The target was adenosylmethionine decarboxylase from Rhizobium, possibly a single domain of it.

Target sequence: MDMWDAENTGNAEAIEAAVAQAVHDCRATMLESSYRKYSEDGGVTGFAILAESHICVNTWHEERMVAIDVFFCGSLDPYASITALRDVFRPSRIDISEHKRLLGTRITHPNIVEAL

Starting nanobody, numbered sequentially along its chain: QVQLVESGGGLVQPGGSLRLSCAASRSVIKRYITGWYRQAPGKERESVASHLTDSVPIYADSVKGRFTISRDNAKNTVYLQMNSLKPEDTAVYYCTTLDVKTVEPSWGQGTQVTVSS

In silico complex, binder last:
């Protein structure tokens, strides 16, 4: 999801809290997270490793832009993440793209299955 | 694990004020989202207010301008100041925390707020 005219784009602490709330709202399991800001006026790069894959966040502080990837394996609904992230970033516009991965892969032969 | 105890609920007339308190068993300054949820009879539990950080309070639209969340970090206490109360604010109010690293929630037992004329 992409966000425009966002607030808190330089606030690593608020971004970490928003992602934690999103993980809770999606009923995902947090394994590890890390958030890095290079300067006081810089954006934030963050990553949450989940049992159900990951969430990553990139902000551009001067541009007031946010890019978020919510990647789930299994049955979890990534759309449950939207409320917590929108509450923190308060964007004027959100663009959401959904991408389904590995749709053409139907492996029924057990001895050739690779971990995805 | 954070233990939470709410207090300050009661019966109040429309237009009145109440201040809810939530004592936490440990510091909630860093690493925790703190907040208040409420549940009215026959309705689902809803978020009322939260602190994502000291500088980022979040409010439900229905309480914006009337309710103020705050905390006293020296006392490990979270507050909800409720002004201009309406009958639709009648609910059990729950104090909550969420650990930002583990995503483990804690809930208080709730305190009843009743607004009636």
């Amino acid at each position: 999801m992409d966000m425009w005219d966002a607030e808190n784009t330089g606030n690593a602490e608020a971004i970490e809290a928003a992602v934690a709330q999103a993980v809770h709202d999606c009923r995902a399991t947090m394994l590890e997270s890390s958030y890095r800001k290079y300067s006081e006026d810089g954006g934030v790069t963050g990553f949450a490793i989940l049992a159900e894959s990951h969430i990553c966040v990139n902000t551009w502080h001067e541009e007031r832009m946010v890019a978020i990837d919510v990647f789930f394996c299994g049955s979890l609904d990534p759309y449950a993440s939207i409320t917590a992230l929108r509450d923190v970033f308060r964007p004027s516009r959100i663009d959401i793209s959904e991408h389904k991965r590995l749709l053409g892969t139907r492996i029924t032969h057990p001895n050739i299955v690779e971990a995805l | 694990q954070v233990q939470l105890v709410e207090s300050g609920g009661g019966l109040v007339q429309p237009g009145g004020s109440l201040r809810l308190s939530c004592a936490a068993s440990r510091s909630v300054i860093k690493r925790y989202i703190t907040g208040w949820y409420r549940q009215a009879p026959g309705k689902e539990r809803e978020s009322v207010a939260s602190h994502l950080t000291d500088s980022v309070p979040i409010y439900a639209d229905s309480v914006k301008g009337r309710f103020t969340i705050s905390r006293d970090n020296a006392k490990n206490t979270v507050y909800l100041q409720m002004n201009s109360l309406k009958p639709e604010d009648t609910a059990v109010y729950y104090c909550t925390t969420l650990d930002v690293k583990t995503v483990e929630p804690s809930w208080g037992q709730g305190t009843q707020v009743t607004v009636s004329s």

All structures and effects described here came from computation, and none was measured by experiment.

In round 1, I58→H was predicted to weaken the association with the target relative to the incumbent, the best design so far and at this point the starting one. The binder's I58, in CDR2, lay against target D87. Histidine kept that contact and added a hydrogen bond to the aspartate. A polar partner for an acid looked chemically reasonable, so the contacts did not explain the decline. The mutation was dropped.

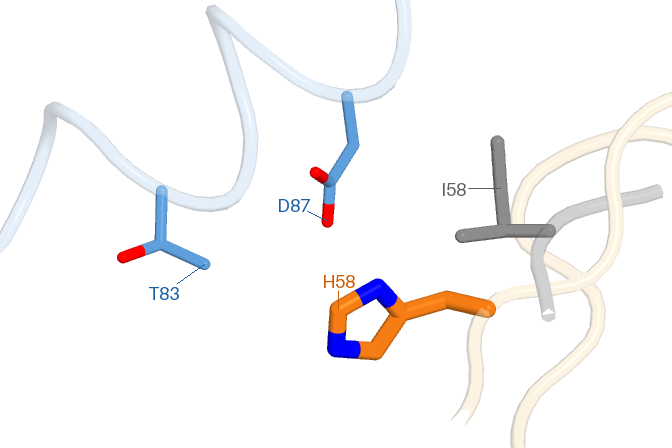
Close-up of I58→H near target T83 and D87, with the old side chain in gray, the new one in orange and the target's residues in blue. In every panel, a dashed line is a polar contact in that particular model; the text goes by what most predictions agree on, which may be fewer bonds.

With V103→N in place in round 2, the binder was predicted to underperform the incumbent by a wide margin. V103, in CDR3, sat against a largely nonpolar patch formed by target A20, V23, H24 and M30. With asparagine, the complex could not be modelled reliably. An amide is close to valine in size but is costly to bury without hydrogen-bond partners, which probably made it a poor fit.

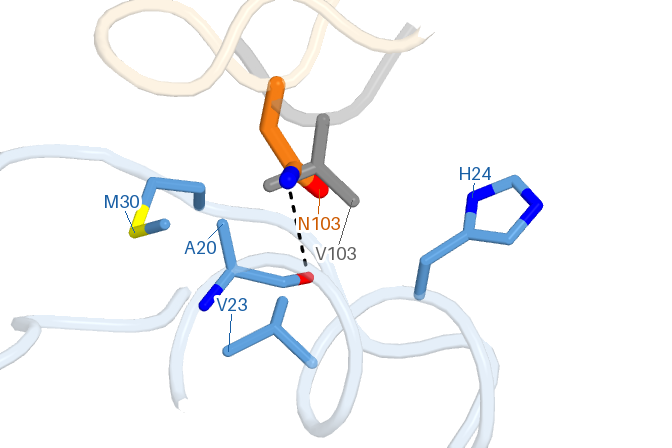
Close-up of V103→N with target A20, V23, H24 and M30.

Round 3 brought I33→R, a large predicted regression from the incumbent. The binder's I33, in CDR1, rested on A17 and Q21 of a target helix, and the arginine variant had no dependable binding position. Alanine leaves a shallow, nonpolar surface on a helix, and a long, charged side chain presumably found neither room nor a countercharge there.

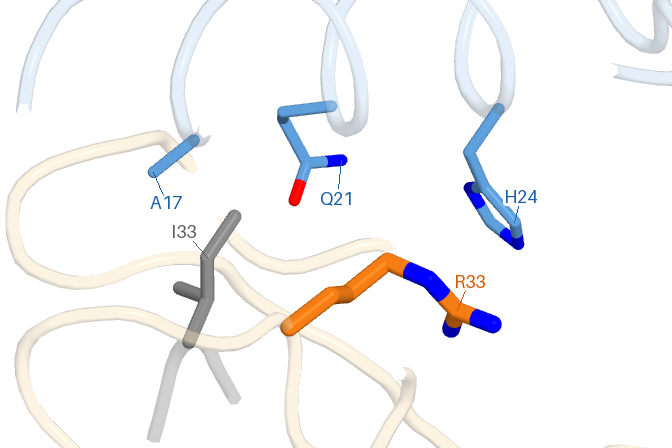
Close-up of I33→R with target A17, Q21 and H24.

In round 4, V103→Y sharply weakened the modelled association. Tyrosine offered more nonpolar surface than valine to target A20, V23, H24 and M30, yet no trustworthy arrangement of the two proteins emerged. Taken with the asparagine result, this suggested that the site needed a side chain both small and hydrophobic. Valine stayed.

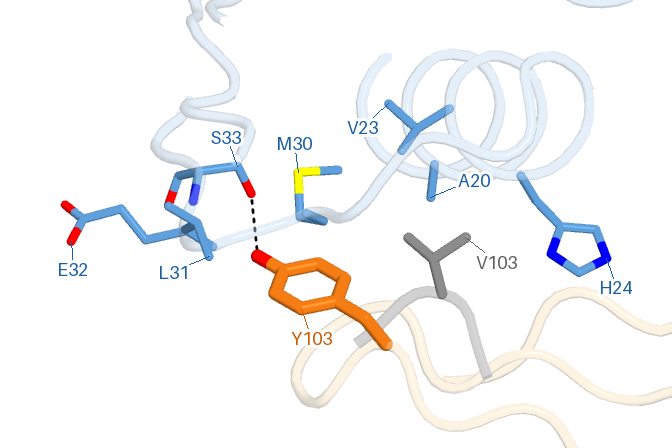
Close-up of V103→Y with target A20, V23, H24, M30, L31, E32 and S33.

With L52→Y in round 5, the binder was predicted to outbind the incumbent. L52, in CDR2, already spanned two helical stretches of the target by touching A17 and V88. Tyrosine kept both and extended to target A18 and Q21. The broad ring probably filled space that leucine had left open beside these small alanines. This design became the incumbent.

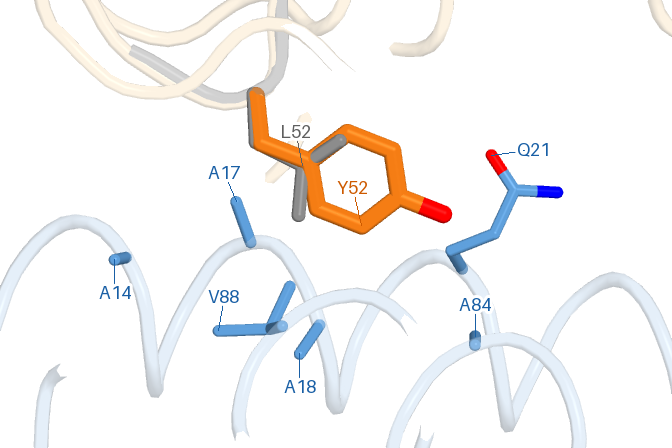
Close-up of L52→Y with target A14, A17, A18, Q21, A84 and V88.

Round 6 brought L98→S, a steep predicted regression from the new incumbent. The binder's L98, in CDR3, lay across target Q21 and H24, and with serine the binder could not be placed with any certainty. Although those target residues are polar, glutamine's methylene groups and the face of a histidine ring both make good surfaces for a leucine. Serine was likely too short and too polar to cover them.

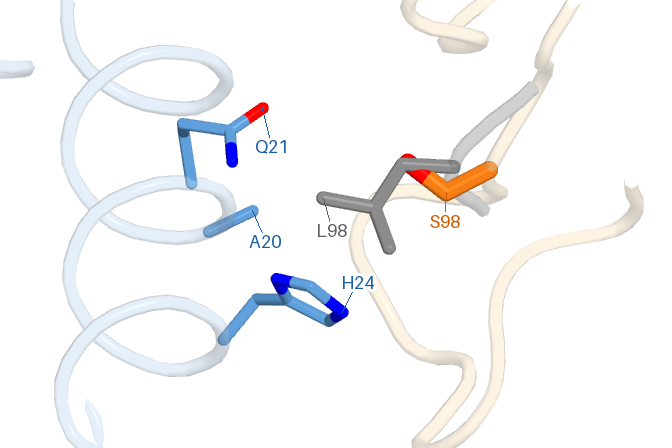
Close-up of L98→S, laid onto the earlier design's pose, with target A20, Q21 and H24.

In round 7, I58→H, now combined with Y52, strengthened the predicted association relative to the incumbent. As in round 1, histidine kept isoleucine's contact with target D87 and added a hydrogen bond to it. This time the binder's Y52 also gained contacts with target A84 and D87, including its own hydrogen bond to the aspartate.

The histidine therefore seemed to depend on its neighbor. Leucine at position 52 had no hydroxyl to offer, whereas tyrosine and histidine could engage the same acid together. A mutation rejected in one background can be worth retesting in another, and L52→Y/I58→H was carried forward.

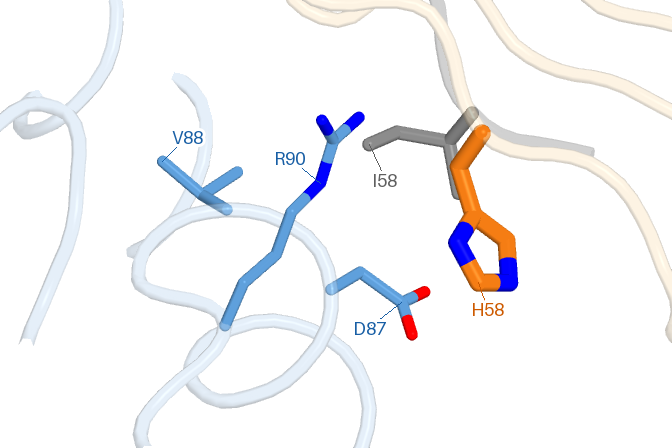
Close-up of I58→H with target D87, V88 and R90.

With I33→L in round 8, the binder was predicted to fall far short of the incumbent. Leucine kept isoleucine's contact with target Q21 but lost A17. The binder's Y52 moved off target A18, Q21 and A84 and toward E13, while its L98 picked up target A20. Leucine and isoleucine are the same size and differ only in where they branch, so exact shape apparently mattered here, perhaps also for seating Y52.

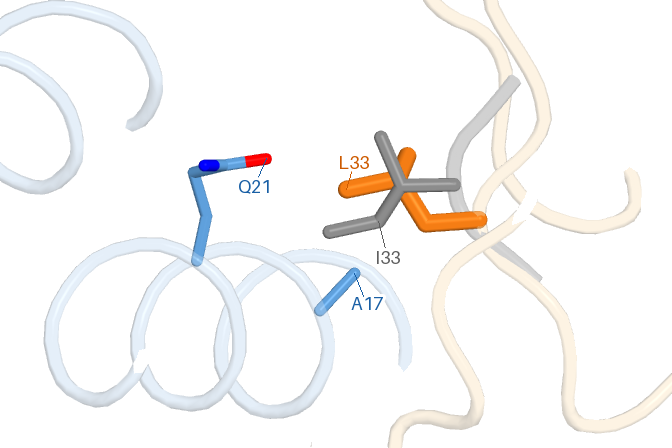
Close-up of I33→L with target A17 and Q21.

Round 9 brought T102→I, a large predicted regression. The binder's T102, in CDR3, only grazed target M30, and isoleucine did no more. Elsewhere, a hydrogen bond between the backbone of the binder's P57 and target R90 disappeared. These small changes did not account for so large an effect. Threonine may have helped shape the loop, and it was retained.

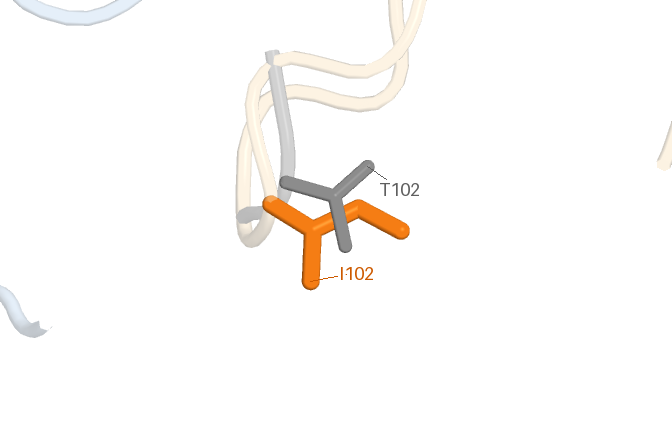
Close-up of T102→I, with no target residue near enough to be drawn.

In round 10, I33→W greatly weakened the predicted association. Where isoleucine had fitted against target A17 and Q21, tryptophan left the complex without a reliable model. Its indole is largely hydrophobic but was probably too bulky, consistent with a site that had not accepted even leucine.

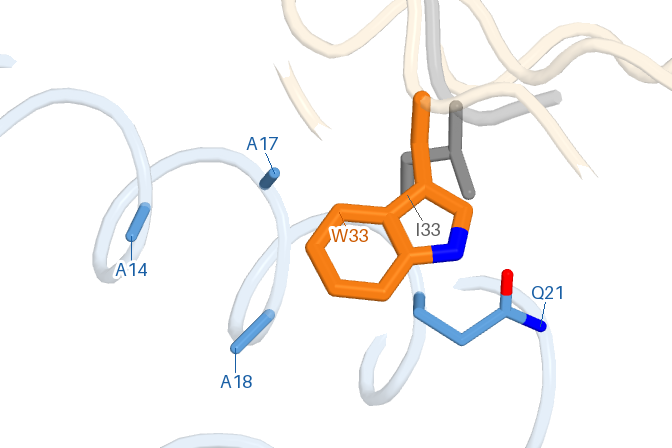
Close-up of I33→W with target A14, A17, A18 and Q21.

With V56→I in round 11, the binder was predicted to underperform the incumbent. V56, in CDR2, made a firm nonpolar contact with target V88. Isoleucine merely brushed V88, along with target N8, N11 and A14, and the binder's Y52 lost target A18. The extra carbon seemed to trade a close fit for scattered glancing contacts, so the valine remained.

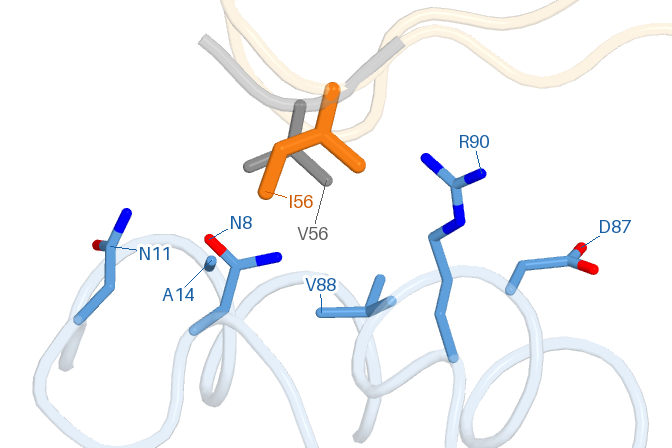
Close-up of V56→I with target N8, N11, A14, D87, V88 and R90.

Round 12 brought V100→F, a severe regression in predicted binding. The binder's V100, in CDR3, nestled against target E16, A17 and A20, and phenylalanine gave no convincing bound arrangement. The alanines let the binder approach this helix closely, so a rigid ring would plausibly have held the surrounding residues away from it.

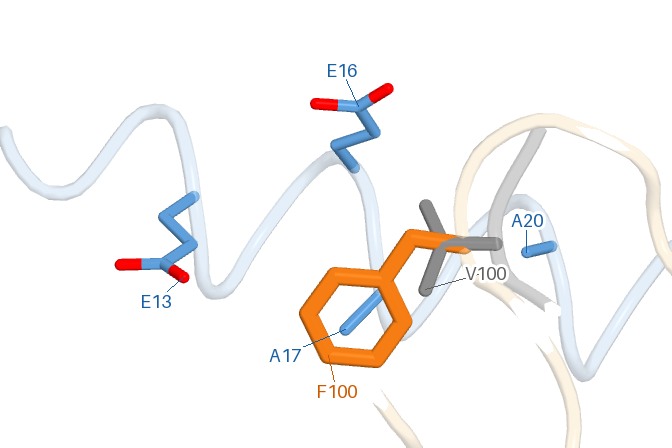
Close-up of V100→F with target E13, E16, A17 and A20.

In round 13, T53→R weakened the modelled association considerably. T53, in CDR2, touched target E13 and A14. Arginine stayed against E13 and formed a salt bridge with it, but gave up A14. The binder's Y52 also shifted toward target E13 and away from A18, Q21 and A84, as it had in round 8. The new charge pair apparently could not make up for the disturbed packing, and threonine was kept.

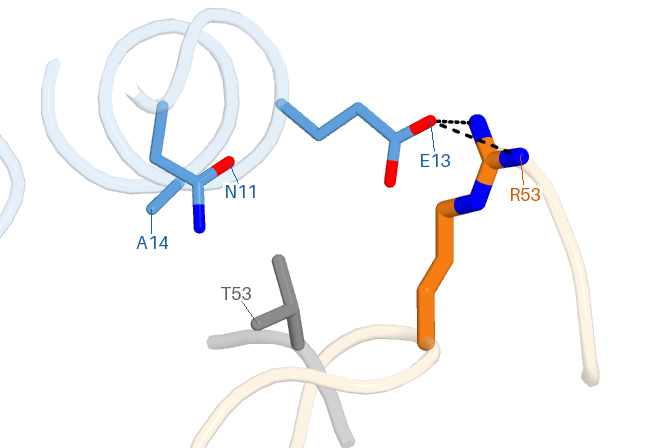
Close-up of T53→R with target N11, E13 and A14.

With L98→N in round 14, the binder was predicted to perform far below the incumbent. Asparagine could in principle have hydrogen-bonded to target Q21 or H24, the residues leucine covered, but no credible complex was obtained. Since it is nearer to leucine in size than serine is, the two results together pointed to the loss of nonpolar surface as the likely problem.

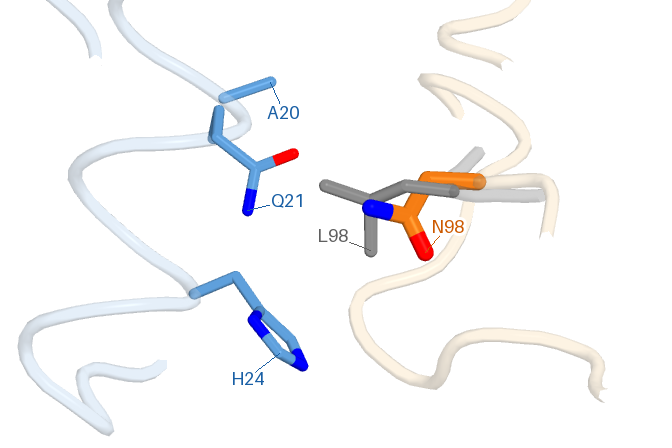
Close-up of L98→N, laid onto the earlier design's pose, with target A20, Q21 and H24.

Round 15 brought K101→E, a large predicted regression from the incumbent. The binder's K101, in CDR3, lay against target E16 and formed a salt bridge with it. After the charge reversal, the binder's position became uncertain. Glutamate removed the attraction and would have set two acids face to face, which probably explained the result.

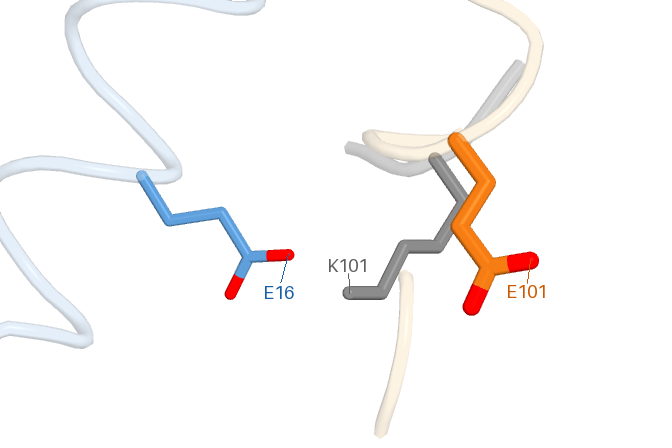
Close-up of K101→E with target E16.

In round 16, P57→I strengthened the predicted association relative to the incumbent. P57, in CDR2, had hydrogen-bonded to target R90 through its backbone, whereas isoleucine made no lasting contact with the target. The binder's S55 gained a hydrogen bond to target N11, and its Y52 let go of target A18 and A84.

The benefit was probably indirect. Proline restricts the backbone, and replacing it may have let the loop settle with S55 against the target. The lost contacts were evidently dispensable in this design, a reason not to blame earlier declines on them alone. L52→Y/P57→I/I58→H became the incumbent.

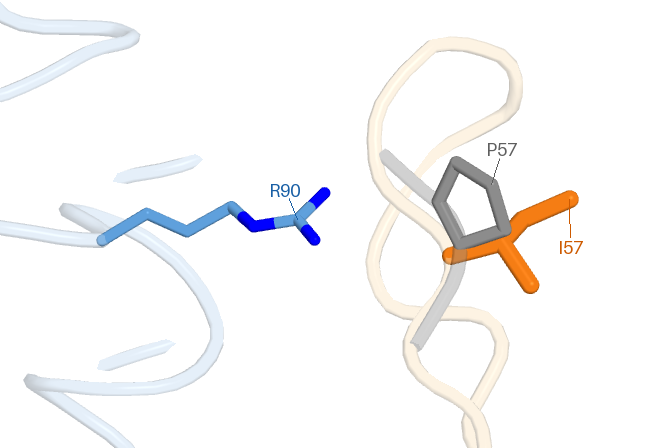
Close-up of P57→I with target R90.

With V56→P in round 17, the binder was predicted to underperform the incumbent by far. Proline lost valine's hold on target V88, and the whole binder shifted. Its I33 and Y52 both left target Q21, and Y52 lost its hydrogen bond to D87. Y52 instead touched target E13 and hydrogen-bonded to E16, while the binder's T53 hydrogen-bonded to E13. These gains did not compensate. As with isoleucine at this position, a poorer fit against V88 was a likely cause, perhaps compounded here by a constrained backbone.

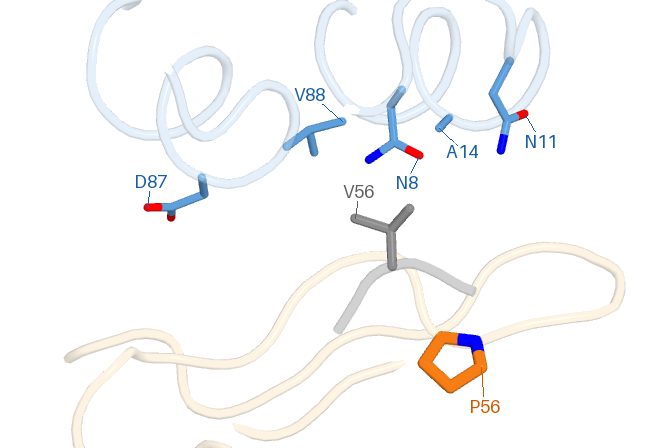
Close-up of V56→P with target N8, N11, A14, D87 and V88.

Round 18 brought I33→W, this time alongside I57, and the prediction was a large regression from the incumbent. A complex could now be modelled, with tryptophan touching target Q21 but missing A17, just as leucine had. The binder's Y52 regained target A18 and A84 but lost Q21, its V56 picked up target A14, and the hydrogen bond from its S55 to target N11 vanished. The altered CDR2 had not made tryptophan acceptable, and isoleucine stayed.

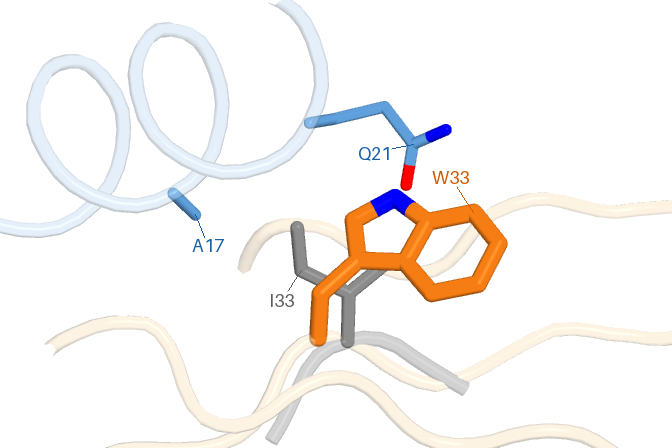
Close-up of I33→W with target A17 and Q21.

The best design overall was the one from round 16, L52→Y/P57→I/I58→H. It was predicted to bind far better than the starting nanobody, and its interface was modelled with confidence.

Final sequence: QVQLVESGGGLVQPGGSLRLSCAASRSVIKRYITGWYRQAPGKERESVASHYTDSVIHYADSVKGRFTISRDNAKNTVYLQMNSLKPEDTAVYYCTTLDVKTVEPSWGQGTQVTVSS

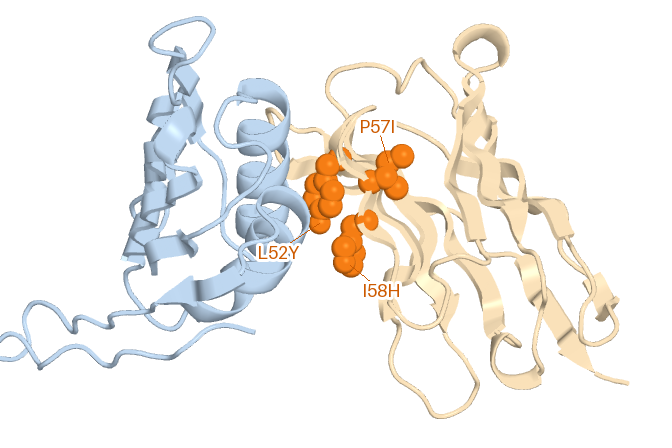
The whole final complex, with the target in pale blue, the binder in pale orange and the side chains that differ from the start as orange spheres.

The predictions favored a binder that covered the alanine-rich helical face from target E13 to H24 with closely fitting aliphatic side chains. These were I33 against target A17 and Q21, L98 against Q21 and H24, V100 against E16, A17 and A20, and V103 against A20, V23, H24 and M30. The binder's P105 also touched target H24 but was never varied. Around this core, the predictions favored a positive charge at binder position 101 to meet target E16, and a compact threonine at 53 against target E13 and A14.

The gains all came from CDR2. Tyrosine at binder position 52 bridged target A17 and Q21 to D87 and V88, and histidine at 58 was favored as a further hydrogen-bond partner for D87 only once that tyrosine was present. Valine at 56 suited target V88, and isoleucine in place of proline at 57 appeared to help the binder's S55 reach target N11.

The predictions argued against polar residues at binder positions 98 and 103, aromatic bulk at 33, 100 and 103, and an acid at 101. They also disfavored arginine at 33 or 53, proline at 56, and even modest changes such as I33→L, V56→I and T102→I. New hydrogen bonds and salt bridges tended to help only when the close packing against the target's helices was preserved.